Designing a minibinder for a Eubacteriales HTH merR-type domain-containing protein

The site on this HTH merR-type domain-containing protein from Eubacteriales mixes nonpolar side chains with charged and polar groups, spread over helices and loops. A binder has to cover the oily surface without leaving buried polar groups short of partners. All structures and binding effects described here are computed, and none has been measured.

Target sequence: MITVAATKDFDTAIILTKDYLKQLQQERNHAEEAIEIVKTILAGNESENTQCLKRKEVSEILEISMDALRNWEMNGLLTVKRKDNGYRVYTDGDIQRLKIIRSLRCANYSLEAILRLLQQLSKNPDTDIRVALNTPKQTDDIISVCDRLIVSLLSAERNANTLLQMLKEMQIKFL

Starting minibinder, 75 residues: SKELKRYIRGLKAEYRARKKHQRELRKRYPKNSRLMKLLKKQIPIVKKIIKILKRLLKALDGDDDDLDDDLDDDD

Folding the sequences together gives this model.
């Protein structure tokens, strides 16, 4: 026997779960788009000039905050050369690398996943970008669930679809 | 009912992961509007789904004590 309150709760849960599923699909689409952007950056990497830019210039040109540049360097995503006077100098290769990092961060990839990709690319230019981003290293550190963004989103999408089916079956059964 | 409890626990884990991501992004990318917009929508929706599912479980089984623990407040 189902009350009016329980009937409203079934309807509300179904609506919210559908909305959640839609947002998960949007997040996954953003992650997939970021992979394609990275492929485009790597394919068209021949620069017309050799630039030596300072950190503030890089921040302004690429629209990357100074704090983000500092944080990425501290986390090992970028090693920036210094002049004899100690000032940082960003090369064309550094700028390409920053564009890749920026694109993946905007799509919610972790710094650990991005570092893994960059390290694999340095060893093998033919690295599968999707696989590298979604396959944590097998090290003494236990594999982090956060390092498999697209796999985690697909799992959440499956779970949301399972919940929708369960809610619809329960609603029919108790009405 | 046992399946519903399992799903609720999974949703709590997803909620906590989303909140962790939101905190990290606020520290590094306060102006990332696309991803921050998604998280701002997702977090309240998941929290509300969890609360409704707990109510439904109580109405069906009368037992919701193992699913306690708050999903409380954003900072």
């Amino acid at each position: 026997m189902i009350t009016v309150a329980a009937t409203k709760d079934f309807d509300t849960a179904i609506i919210l779960t559908k909305d959640y599923l839609k947002q998960l699909q949007q997040e996954r689409n953003h992650a997939e788009e970021a992979i394609e952007i990275v492929k485009t950056i790597l394919a068209g990497n021949e620069s017309e000039n050799t630039q030596c830019l300072k950190r503030k210039e890089v921040s302004e040109i690429l629209e990357i905050s100074m704090d983000a540049l500092r944080n990425w360097e501290m986390n090992g995503l970028l090693t920036v050369k210094r002049k004899d006077n100690g000032y940082r100098v960003y090369t064309d290769g550094d700028i390409q690398r920053l564009k890749i990092i920026r694109s993946l961060r905007c799509a919610n990839y972790s710094l650990e996943a991005i570092l893994r990709l960059l390290q694999q690319l340095s060893k093998n230019p033919d690295t599968d970008i999707r696989v590298a981003l979604n396959t944590p290293k097998q090290t003494d550190d236990i594999i982090s669930v956060c390092d498999r963004l697209i796999v985690s989103l697909l799992s959440a999408e499956r779970n949301a679809n399972t919940l929708l089916q369960m809610l619809k079956e329960m609603q029919i059964k108790f009405l | 009912s046992k399946e519903l409890k399992r799903y609720i626990r999974g949703l709590k884990a997803e909620y906590r992961a989303r909140k962790k991501h939101q905190r990290e992004l606020r520290k590094r990318y306060p102006k990332n509007s696309r991803l921050m917009k998604l998280l701002k929508k997702q977090i309240p929706i998941v929290k509300k789904i969890i609360k409704i599912l707990k109510r439904l479980l109580k109405a069906l089984d009368g037992d919701d004590d193992d699913l306690d623990d708050d999903l409380d407040d954003d900072d």

The binder presents two helices joined by a loop. Each variant is made from the running best and compared with it, beginning with the starting design. Every swap is in the binder.

The first variant is I52->A, in helix 2, where the isoleucine rests against target D9 and T12. It is predicted to bind more weakly. The alanine touches target A13 instead, and a lone methyl group probably cannot cover the surface that the branched side chain did.

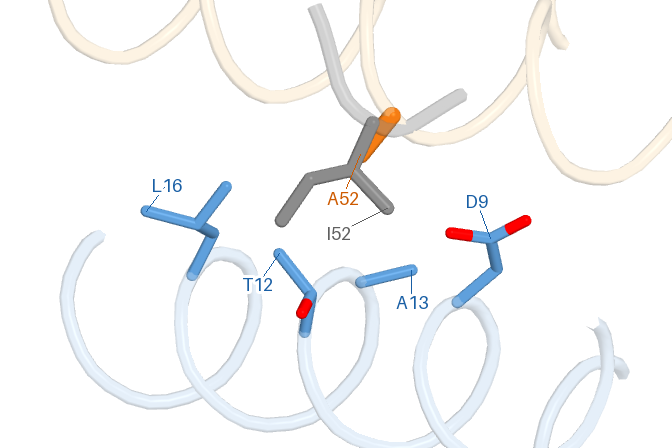
I52->A near target D9, T12, A13 and L16, with the old side chain in gray, the new one in orange and target residues in blue. Here and below, any dashes link polar atoms that lie close in one sampled model; the discussion ignores those that don't recur across predictions.

H21->S and R34->Q come together. In helix 1, H21 hydrogen-bonds to target N108, and in helix 2, R34 lies against target H30. Predicted affinity falls. The binder shifts, with its S21 against target V145 and its Q34 only grazing target R105, C106 and N108, while binder I45 leaves target L16. Losing the original contacts may be the cause, but the swaps cannot be judged separately.

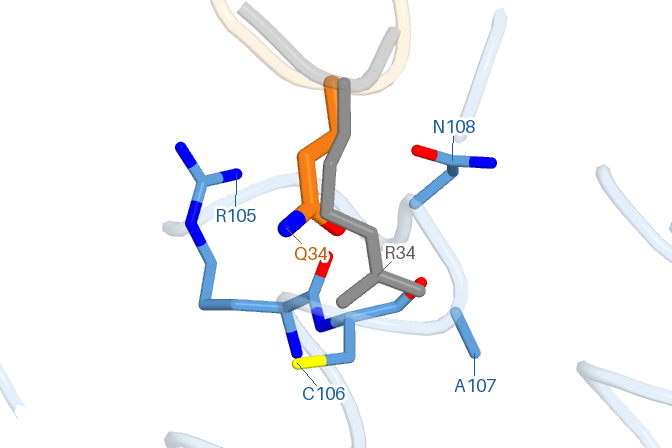
R34->Q beside target R105, C106, A107 and N108, with the old binder laid onto the new pose.

Another variant pairs I45->S with I49->M in the middle of helix 2. Both isoleucines contact target L16, and I45 also meets target Y20. The modelled interaction gets far weaker. The binder can no longer be placed reliably, so no new contacts can be described. A small polar serine and a flexible methionine plausibly make a poor substitute for a firm hydrophobic patch, though either could account for most of the loss.

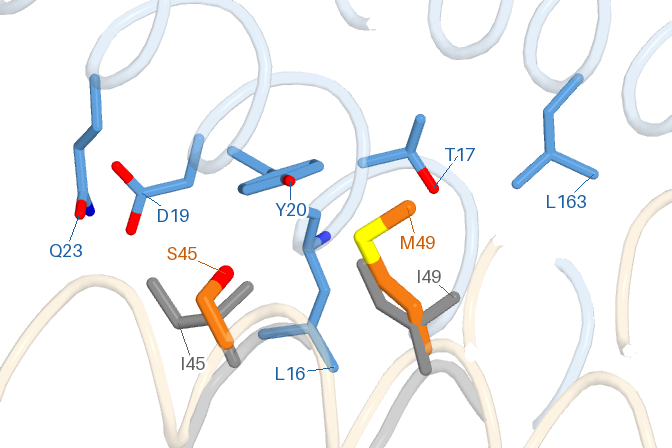
I45->S and I49->M near target L16, Y20 and Q23, with the variant laid onto the earlier design's pose.

L38->A shortens a helix 2 side chain that sits against target Q23 and E27. The modelled interface deteriorates. The alanine holds no lasting contact and the binder shifts, bringing its I52 against target A13. Position 38 appears to need more reach than alanine offers.

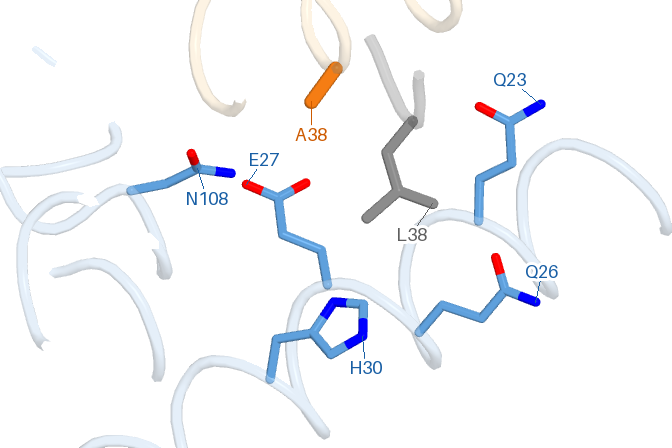
L38->A with target Q23, Q26, E27, H30 and N108.

The next variant combines L4->W, E14->P and H21->I in helix 1 with K41->Q in helix 2. Binder E14 and H21 hydrogen-bond to target Y20 and N108 respectively, while L4 brushes target M166 and M170, and K41 brushes target Q23. The combination is predicted to bind more weakly. In a shifted pose, W4 meets target F10, M166 and M170, and I21 meets target V145, C146 and L149. Binder Q41 remains marginal and P14 has no stable partner. Proline removes the hydrogen bond and may distort the middle of the helix, which could outweigh the added nonpolar contact, although no swap is isolated.

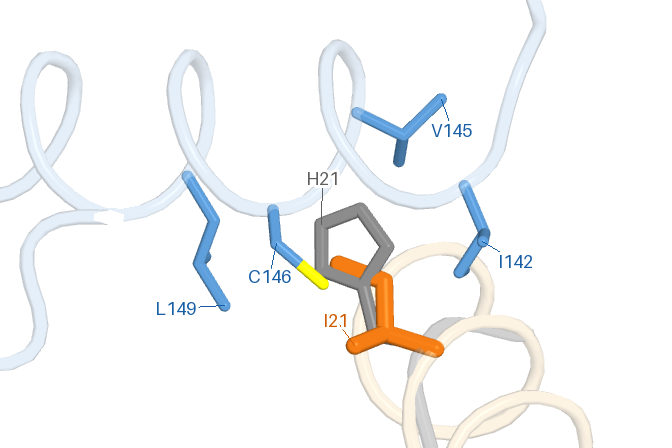
H21->I among target I142, V145, C146 and L149, with the old binder laid onto the new pose.

R28->K and K41->P follow. R28, at the end of helix 1, lies close to the like charge of target R105, and K41 has only its glancing contact with target Q23. Predicted affinity falls. Neither new residue keeps a steady contact, and the binder moves so that its E3 and E14 touch target K173 and T162 respectively. Lysine retains the positive charge, and a proline inside helix 2 is a plausible, unproven source of strain.

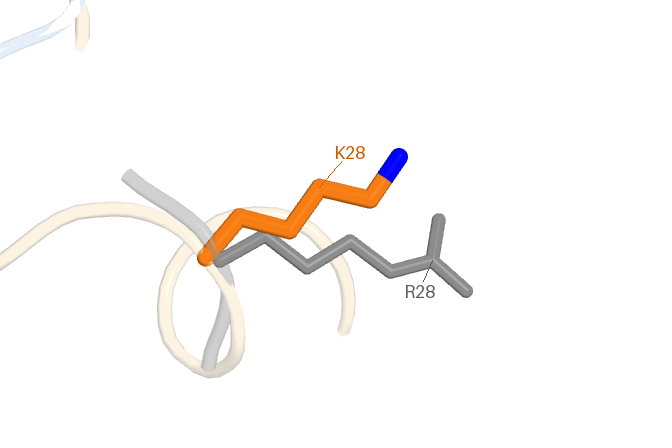
R28->K with the old binder laid onto the new pose and no target residue close enough to be drawn.

L11->H and L53->R put a polar side chain into each helix. L11 lightly touches target Y20 and L163, and L53 rests on target L163. The modelled interaction gets weaker. The binder adopts a different pose, in which H11 hydrogen-bonds to target Y20 and E27, and R53 forms a salt bridge with that same glutamate. The nonpolar surface at target L163 probably suits leucine better, and the new polar bonds do not seem to repay the rearrangement.

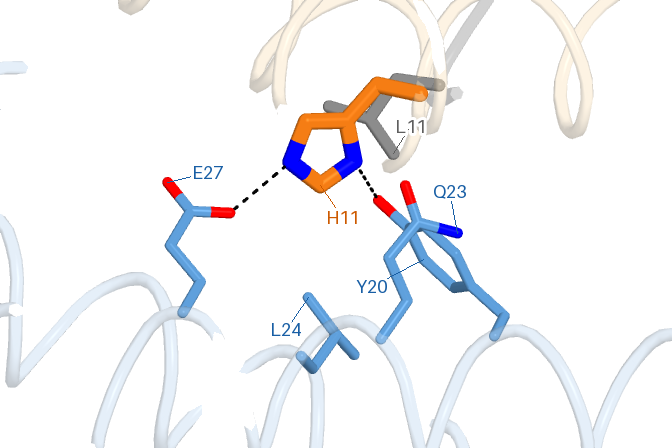
L11->H near target Y20, Q23, L24 and E27, with the old binder laid onto the new pose.

In helix 2, L35->T is paired with K41->S. The leucine lies against target N108, and the lysine skims target Q23. This variant is predicted to bind more weakly, leaving the starting design as the running best. T35 contacts target C146 and hydrogen-bonds to target S152, S41 meets target Y20, and binder L38 loses target Q23. These contacts do not clearly explain the decline, though both new residues generally favor helices less than the old ones.

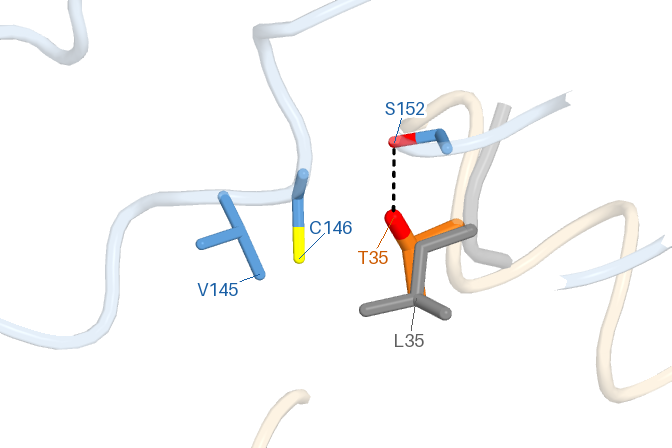
L35->T beside target V145, C146 and S152, with the old binder laid onto the new pose.

Y7->P replaces a tyrosine early in helix 1 that has no consistent contact with the target. Predicted affinity rises, and this variant becomes the running best. P7 settles against target L163 and M166. As the pose shifts, binder L4 reaches target M170, E14 reaches target A156 and R18 hydrogen-bonds to target Y20, although L38 loses target Q23. A smaller nonpolar residue probably lets helix 1 seat more closely, and proline may be easier to accommodate near the start of a helix.

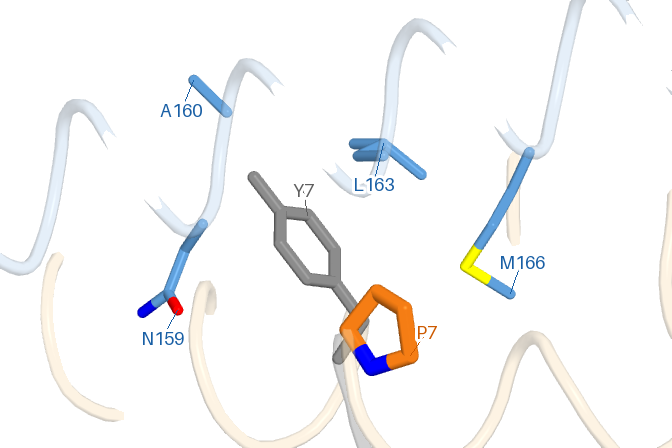
Y7->P with target N159, A160, L163 and M166.

With P7 in place, L35->N changes the leucine that contacts target N108. Predicted affinity is about the same, and the swap is not kept. N35 stays against target N108 and adds a hydrogen bond to it. Elsewhere, binder I45 gains contact with target Y20, but R18 loses its bond to that tyrosine, Y29 leaves target N71 and L53 leaves target L167. The gains and losses may simply cancel.

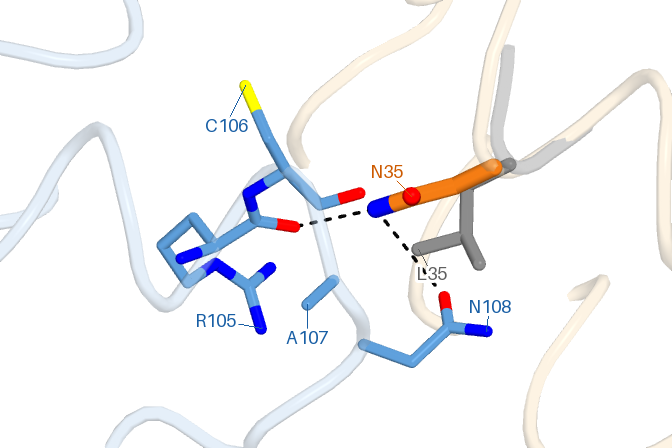
L35->N beside target R105, C106, A107 and N108.

I49->W and R55->N alter helix 2, where I49 touches target L16 and R55 forms a salt bridge with target D9. The modelled interface deteriorates. W49 lies against target F10 in a shifted pose, N55 finds no steady partner, and binder E14 and R18 lose the contacts that arrived with P7. The bulky indole may displace the helix, but the missing salt bridge could matter as much.

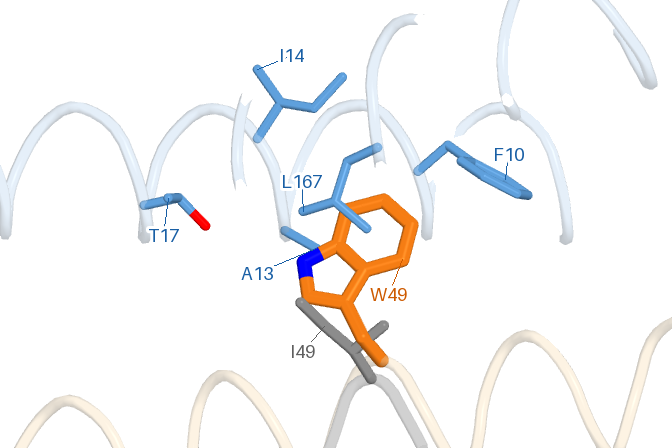
I49->W among target F10, A13, I14, T17 and L167, with the old binder laid onto the new pose.

P7->L is tried with Y29->R. P7 sits on target L163 and M166, while Y29, in the binder's loop, contacts target N71, R105 and L111. The modelled interaction is essentially unchanged, and the running best stays. L7 covers the same residues as proline plus target T162, whereas R29 only grazes target N71 and N75. This suggests that position 7 can use nonpolar residues other than proline, although a gain at one site could hide a loss at the other.

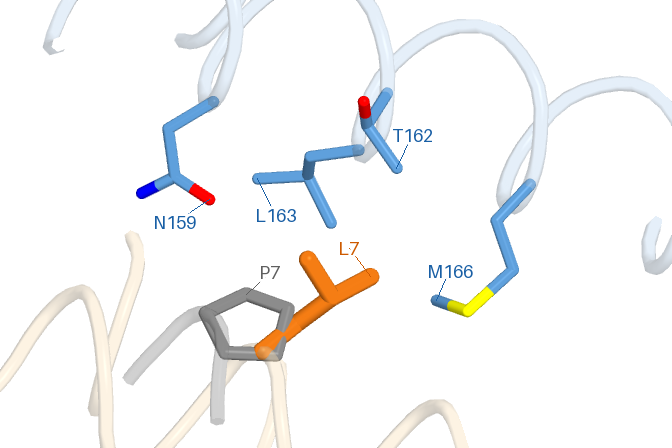
P7->L with target N159, T162, L163 and M166.

Y29->D and K31->G both fall in the binder's loop. Y29 lies against target N71, R105 and L111, and K31 has no regular partner. The pair is predicted to bind more tightly and joins P7 in the running best. D29 forms a salt bridge with target R105, hydrogen-bonds to target N71 and still touches target L111. Binder R18 gains a salt bridge with target E27, and the backbones of binder P7 and R28 bond to target N159 and N71 respectively. Charge complementarity is the likely explanation, but G31, despite making no steady contact, may help by letting the loop turn.

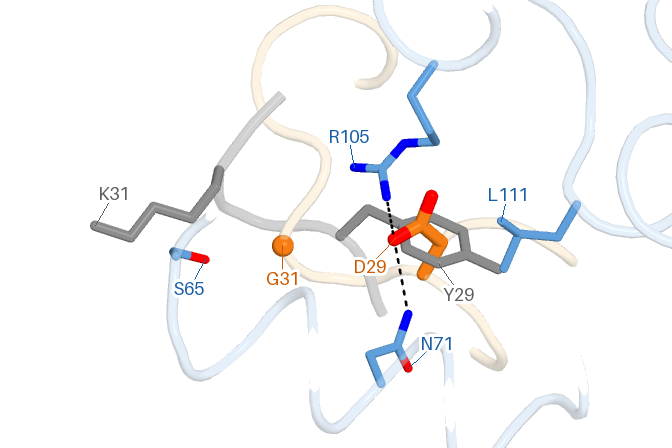
Y29->D and K31->G near target S65, N71, R105 and L111.

L25->I changes the branching of a helix 1 residue with no persistent target contact. Predicted affinity holds roughly level, so leucine stays. The isoleucine makes only faint contact with target R105, probably too little to matter.

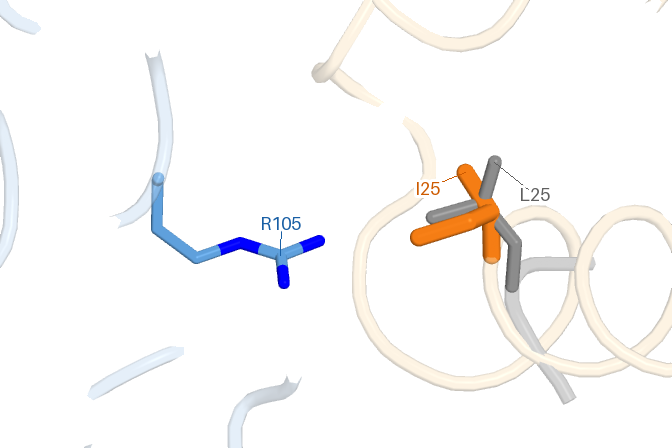
L25->I beside target R105.

Another variant combines R18->Y and H21->D in helix 1 with L38->N and L56->I in helix 2. In the running best, R18 bonds to target Y20 and E27, H21 touches target C146, L38 touches target E27, and L56 lies against target A6, D9 and F10. The modelled interface improves, and all four swaps are carried forward. Y18 gives up the salt bridge but keeps a hydrogen bond to target Y20, and it nestles against that residue and target V145. D21 hydrogen-bonds to target S144 and to the backbone of target V145 and C146. N38 still reaches target E27, and I56 retains target D9 and F10. A carboxylate is well suited to accepting bonds from backbone amides where a helix begins, so D21 is a plausible contributor, but the gain belongs to the group.

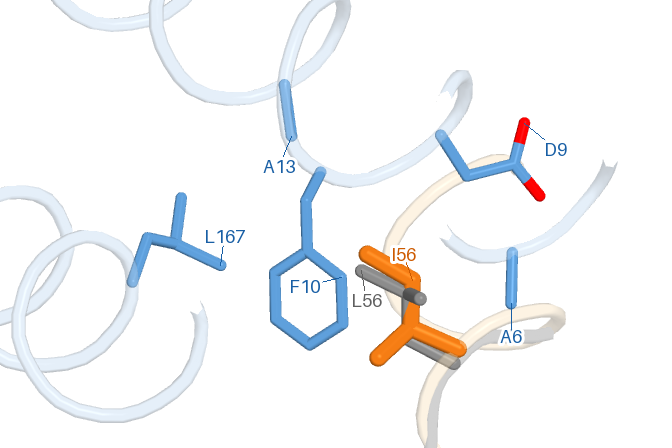
L56->I with target A6, D9, F10, A13 and L167.

That variant is the best design overall, carrying Y7->P, R18->Y, H21->D, Y29->D, K31->G, L38->N and L56->I. It is predicted to bind far more tightly than the start, and its interface is modelled with confidence.

Final sequence: SKELKRPIRGLKAEYRAYKKDQRELRKRDPGNSRLMKNLKKQIPIVKKIIKILKRILKALDGDDDDLDDDLDDDD

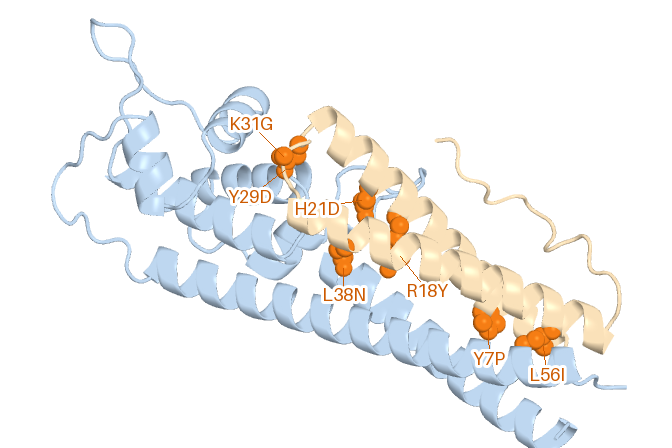
The whole final complex, with the target in pale blue, the binder in pale orange and side chains that differ from the start as orange spheres.

The predictions favor a hydrophobic face on helix 2, with binder V46 and I49 at target Y20, I49 also at target L16, I52 and I56 along target D9, F10 and T12, and L53 at target L163 and L167. Helix 1 is best served by a modest nonpolar residue at position 7, facing target L163 and M166. Polar partners surround this core: binder E14 and Y18 for target Y20, D21 for target S144 to C146, D29 for target R105, R34 for target E27, and R55 for target D9. Support for these polar choices comes from contacts and combined swaps, so it is less direct than the evidence at positions 7 and 52.

Binder positions 25 and 35 tolerate isoleucine and asparagine respectively, without predicted gain. The predictions disfavor trimming position 38 or 52 to alanine and, most strongly, replacing I45 and I49 together with serine and methionine. With less certainty, they also argue against proline at 14 or 41, polar residues at 11 and 53, and tryptophan at 49 combined with loss of the arginine at 55.